Student: The target is a bacterial type I restriction modification DNA specificity domain-containing protein, possibly just one domain of it: MQDVLKWCSGIKELNPLKLDELSDESENKYPFYGQAIINNGIISYHNLRREVLNNPDGRPTILIHSNNQNIVYLESPFYLKDGHGATSVLQSEKLDKYTAFYLMTAIKKVIEKRFNYNAKATKIGLKETEIQLPIQNGQIDYTFMSDFIRAVEKLVIKDLVIWADKKIAATKEVVAR

The starting design is a 65-residue minibinder: MTDEEVEELFEEIKERKKEKFEKLVEKFRKYMKNPFDDEEEVLEFIEEAIKLLLKIKIEELEKYR

How does it sit?

Tutor: Every structure and every effect on binding here is computed, not measured. The binder has three helices. Helix 1 lies along the target's V156, D159, L160 and W163, and helix 2 covers the target's F144 and F148. Helix 3 runs from the target's K109 past T105, F101 and V152 to D165. Each step modifies the parent sequence, the best design so far, and is compared with it.

Student: Step 1 is E48K+L61H, in binder helix 3. What happens?

Tutor: E48 rests on the target's T105, near the like-charged E112, and L61 touches the target's L160. The variant ranks about level, so the parent stays. K48 lies against K109 and forms a salt bridge with E112, while H61 moves to A164. Relieving the repulsion may offset losing a leucine contact, or neither may matter much.

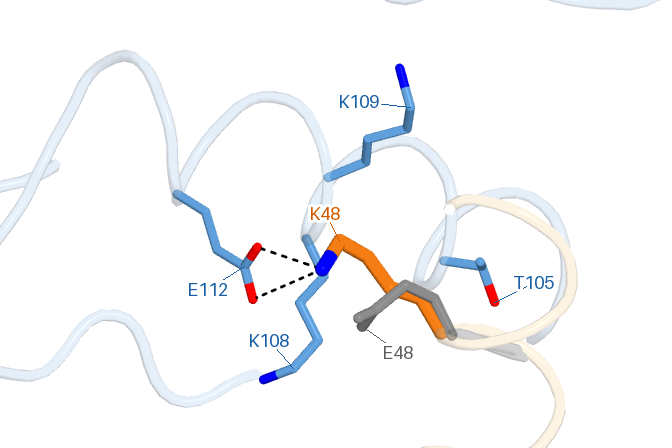
E48K beside target T105, K108, K109 and E112, with the old side chain gray, the new one orange and target residues blue. Throughout, dashed lines are the polar contacts of just the one model drawn; the text counts only contacts that most of the models share.

Student: What about step 2, A49K+I58V?

Tutor: In helix 3, A49 faces the target's T105 and I58 its W163. The pair comes out behind in the prediction and is dropped. No reliable pose emerges, so the new contacts are unknown. A long, charged lysine may fit poorly where alanine sat, but the shorter valine could also contribute.

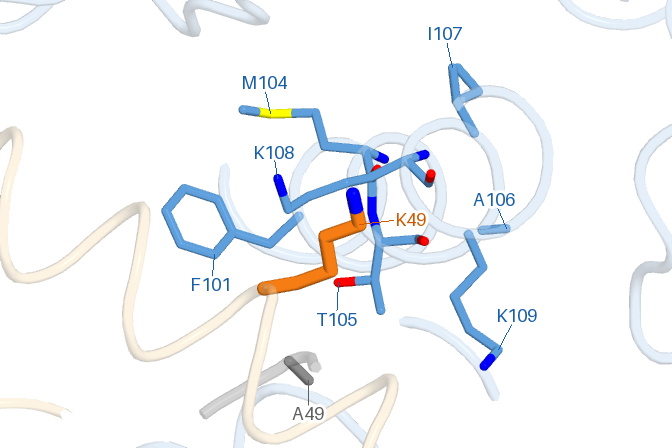
A49K laid onto the earlier pose, near target F101, M104, T105 and K109.

Student: Step 3 combines P35N+E48M+A49I. How does it fare?

Tutor: P35, in helix 2, touches the target's Q132, while E48 and A49 both meet its T105. The modelled interaction gets stronger, and this becomes the parent sequence. I49 keeps T105 and reaches the target's F148, I149 and V152. M48 lies along K108 and K109, whose long stems offer nonpolar surface, and N35 only grazes Q132. Filling a hydrophobic patch plausibly helps, though no substitution is isolated.

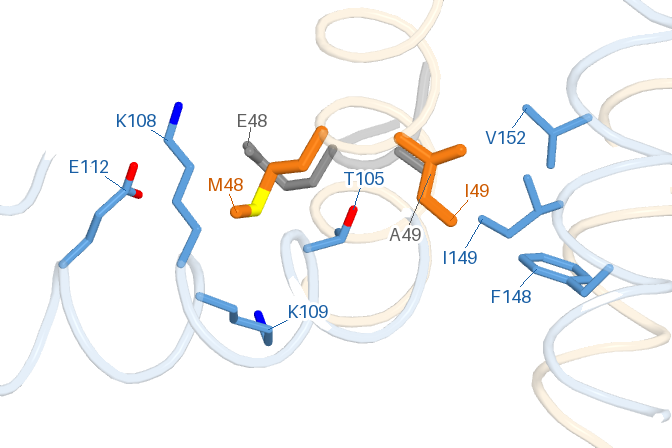
E48M+A49I with target T105, K108, K109, F148, I149 and V152.

Student: And step 4, L9Y+R16P, in helix 1?

Tutor: L9 leans on the target's W163, and R16 pairs with its D159. This variant ranks lower and is discarded. Neither new residue holds a steady contact, and binder K17 loses its hydrogen bond to the target's L155 backbone. Proline may disrupt the helix, and tyrosine may be too bulky.

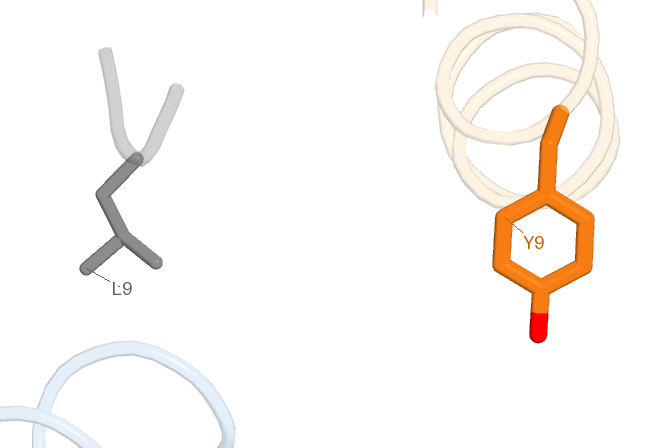
L9Y with the old binder laid onto the new pose, and no target residue near enough to draw.

Student: What does F28L+E59Q do in step 5?

Tutor: F28, in helix 2, sits against the target's Y102, F144 and F148. E59, in helix 3, brushes the target's N40. The pair outperforms the parent in silico and is carried forward. L28 retains F144 and F148, while Q59 has no stable partner. The contacts don't explain the gain.

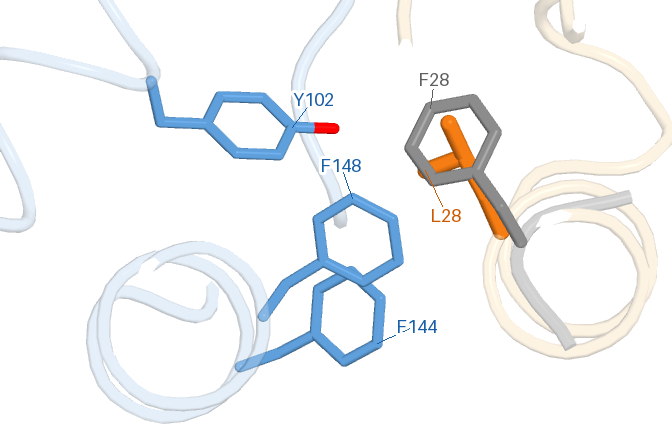
F28L among target Y102, F144 and F148.

Student: Step 6 is L24I+E41D+L61F. What follows?

Tutor: L24, in helix 2, touches the target's F148, V152 and L155. In helix 3, E41 rests on the target's K109 and pairs with K113, and L61 meets L160 and V161. The predicted interaction weakens, so the parent stays. I24 trades V152 for A151, the shorter D41 pairs with K109 instead, and F61 shifts to A164 and I168. Binder R65 also loses its salt bridge to D165. Similar chemistry in a different shape may fit less well.

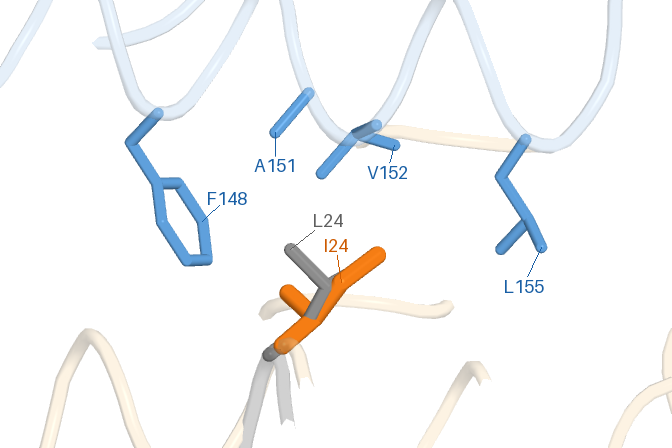
L24I beside target F148, A151, V152 and L155.

Student: How about step 7, Y31N+R65Q?

Tutor: Y31, in helix 2, covers the target's P134, D141 and F144 and hydrogen-bonds to D141. The terminal R65 pairs with the target's D165 and touches I168. The prediction shows little difference, and the parent is kept. N31 retains only F144, and Q65 skims I168, which suggests the lost contacts are dispensable.

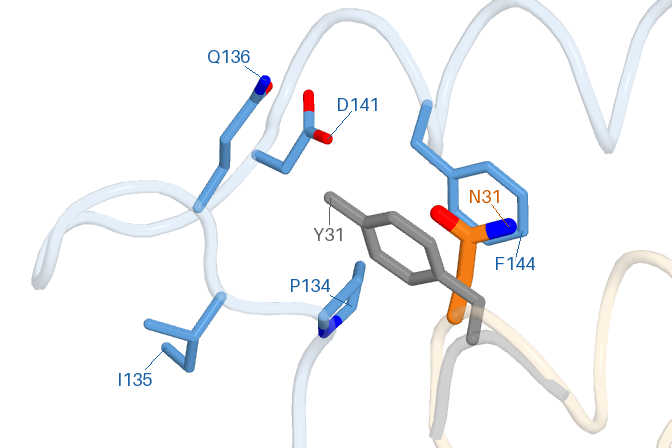
Y31N near target P134, D141 and F144.

Student: Step 8 brings M32A+L61I. Where does it land?

Tutor: M32, in helix 2, lies on the target's L133 and P134, and L61 on its L160 and V161. The variant scores above the parent and replaces it. A32 hardly reaches P134, I61 keeps both partners, and binder Y31 gains a hydrogen bond to the target's Q136. Isoleucine preserves packing that histidine and phenylalanine did not, but the contacts give no clear cause for the improvement.

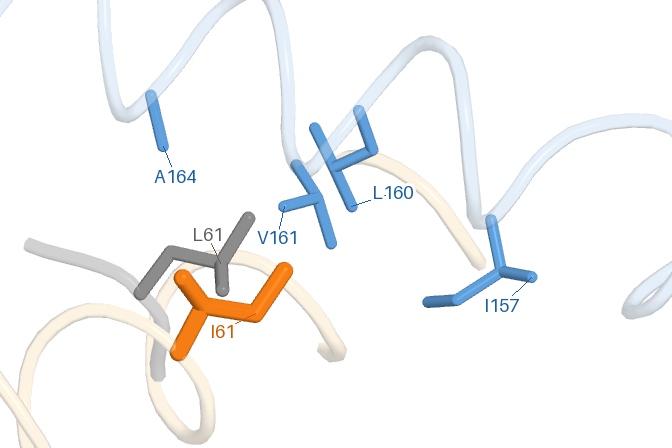
L61I with target I157, L160, V161 and A164.

Student: What of I50Y+R65K, step 9?

Tutor: I50, in helix 3, meets the target's V152 and V156, and R65 still holds D165 and I168. This one underperforms in silico and is set aside. Y50 adds L155 and a hydrogen bond to D159, but binder E5, L9 and I13 each lose a contact, and K65 has no steady partner. Since giving up R65 is tolerated in step 7, I suspect the tyrosine crowds helix 1.

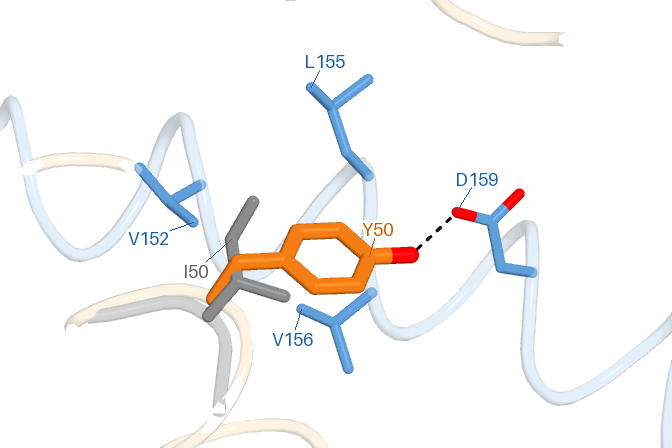
I50Y beside target V152, L155, V156 and D159.

Student: Step 10 is I13R+F21W+L24M. What is the result?

Tutor: I13, in helix 1, rests on the target's L155, V156 and D159. In helix 2, F21 grazes L155, and L24 touches F148, V152 and L155. The variant ranks far lower and is dropped. The pose shifts: R13 has no stable contact, W21 lies on L155, and M24 touches only A151. Binder M1 and E5 leave the target's W163. Losing the snug nonpolar fit at 13 or 24 probably unsettles this side.

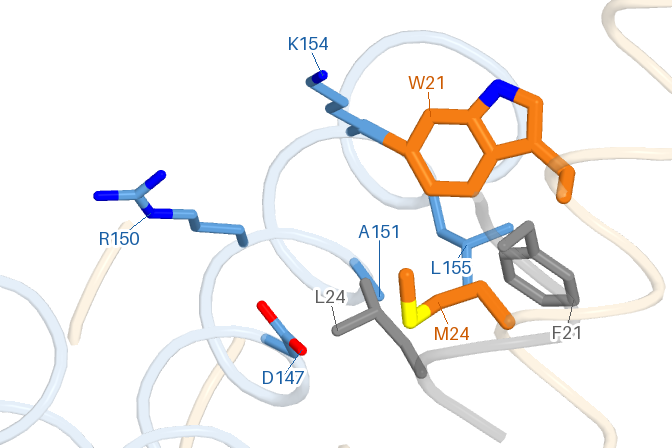
L24M and F21W with the old binder laid onto the new pose, near target A151, K154 and L155.

Student: And K57S+I58L, in helix 3, for step 11?

Tutor: K57 pairs with the target's E153, though near the like-charged K97. I58 nestles against the target's L160, W163 and A164. The modelled interaction gets weaker, and the parent stands. Both new residues merely brush L160. The lost salt bridge and lost packing are both plausible causes. Valine and leucine at 58 each appear in a lower-ranked variant, though never alone.

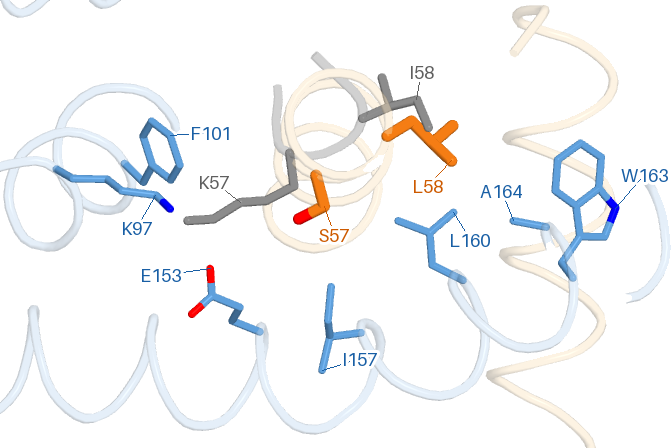
K57S+I58L with target K97, E153, L160, W163 and A164.

Student: How does step 12, K27I+I56F, turn out?

Tutor: K27, in helix 2, touches the target's F144, and I56, in helix 3, its F101. The pair comes out ahead in the prediction and becomes the parent sequence. I27 adds F148, while the F56 ring spans the target's N40, V72, F101 and M104. Binder K55, through its backbone, and Q59 now hydrogen-bond to that N40. Both substitutions cover more nonpolar surface, which likely helps.

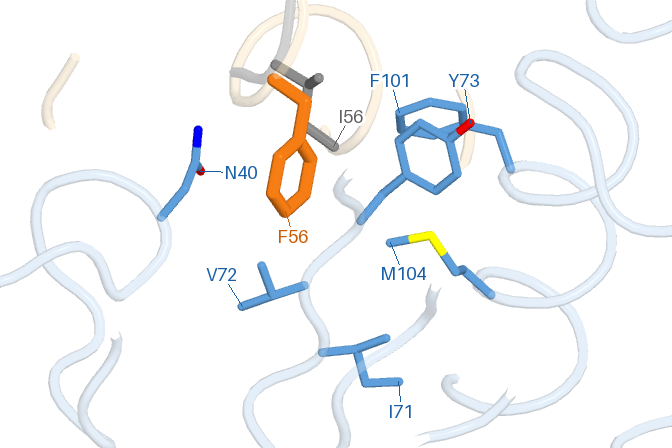
I56F among target N40, V72, F101 and M104.

Student: Step 13 is I13T+N34D. What happens there?

Tutor: I13 sits on the target's L155, V156 and D159, while N34, in helix 2, scarcely touches its Q132. The variant falls far behind in the prediction and is discarded. Neither new residue keeps a steady contact, and binder K55 and E60 lose their links to the target's N40 and K97. Threonine is branched like isoleucine, but perhaps too small and polar here.

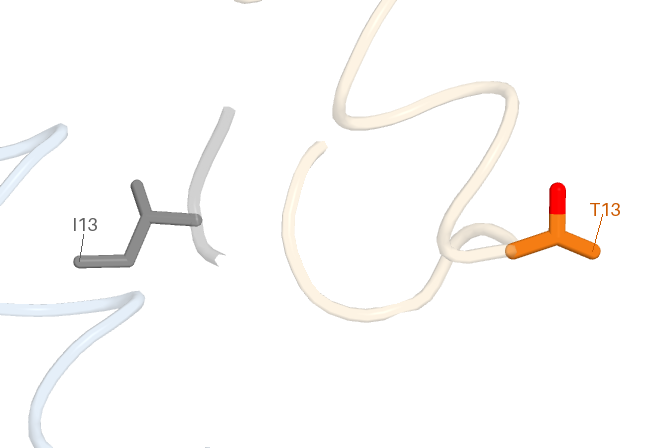
I13T with the old binder laid onto the new pose, and no target residue within drawing range.

Student: What about I13T+K63E in step 14?

Tutor: I13 has those same partners, and K63, in helix 3, has no stable one. This scores far below the parent, which stays. T13 hydrogen-bonds to the target's D159 but leaves L155 and V156, and E63 hydrogen-bonds to the target's Y45. Every variant replacing I13 drops sharply, whatever accompanies it, so its hydrophobic packing seems to matter more than these new bonds.

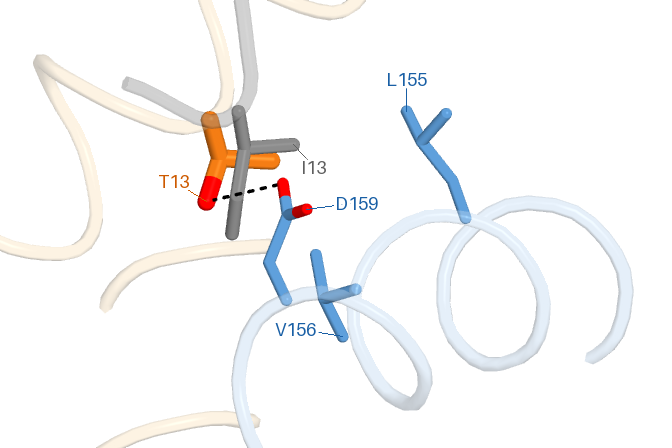
I13T beside target L155, V156 and D159.

Student: Step 15, N35P+Q59E, restores two starting residues. What does that do?

Tutor: In the current parent, N35 touches the target's Q132 and L133, hydrogen-bonds to the L133 backbone, and uses its own backbone to bond with K109. Q59 touches and hydrogen-bonds to the target's N40. The modelled interaction gets much weaker, so neither substitution is kept. P35 only skims Q132, and binder E41 loses its salt bridges to K109 and K113. E59 still bonds to N40, which points toward the proline, a residue unable to donate hydrogen bonds.

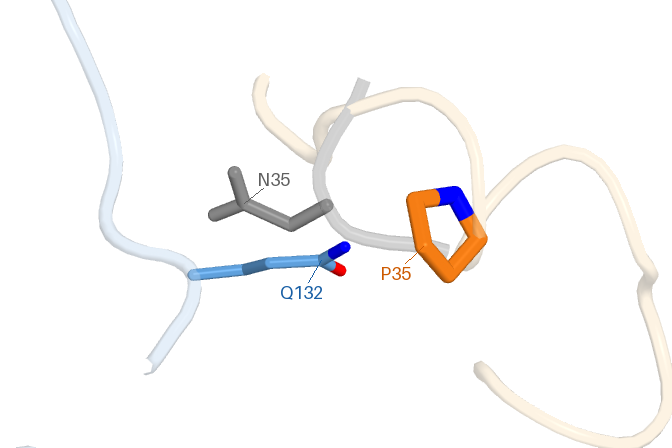
N35P with the old binder laid onto the new pose, near target Q132.

Student: Which design is best overall?

Tutor: The one from step 12, carrying K27I+F28L+M32A+P35N+E48M+A49I+I56F+E59Q+L61I. It ranks far higher than the start, with a confidently predicted interface: MTDEEVEELFEEIKERKKEKFEKLVEILRKYAKNNFDDEEEVLEFIEMIIKLLLKFKIQEIEKYR

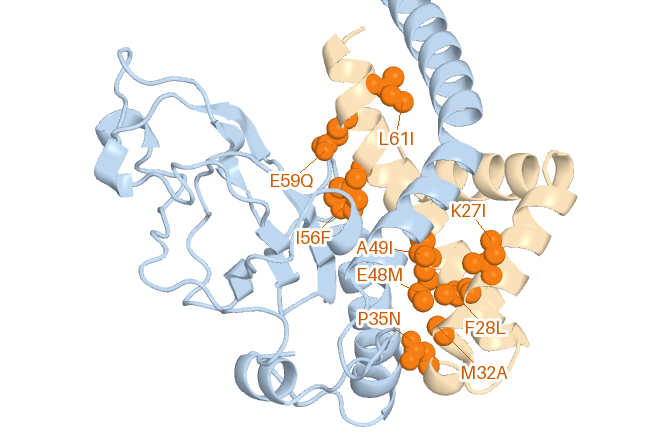
The final complex, with the target pale blue, the binder pale orange and side chains that differ from the start as orange spheres.

Student: So what does this target want from a binder?

Tutor: The predictions favor broad hydrophobic coverage of its helices, though substitutions always come in groups, so individual roles are inferred. The clearest case is binder I13 on the target's L155 and V156. Aliphatic side chains at binder 24, 27, 28, 49 and 50 suit the stretch from F144 to V156, and isoleucines at 58 and 61 suit the surface around L160. Binder F56 provides a ring by the target's V72 and F101, and M48 a flexible chain along K108 and K109.

Around that core, the predictions favor binder N35 bonding to the target's L133 backbone, E41 facing K109 and K113, and K57 facing E153. Binder Y31 and R65 look more replaceable. They disfavor polar or charged residues at 13, lysine at 49, proline at 16 or 35, and bulky rings at 9, 50 or 61. Even conservative swaps at 24 and 58 deserve caution, and a new hydrogen bond is not expected to make up for lost packing.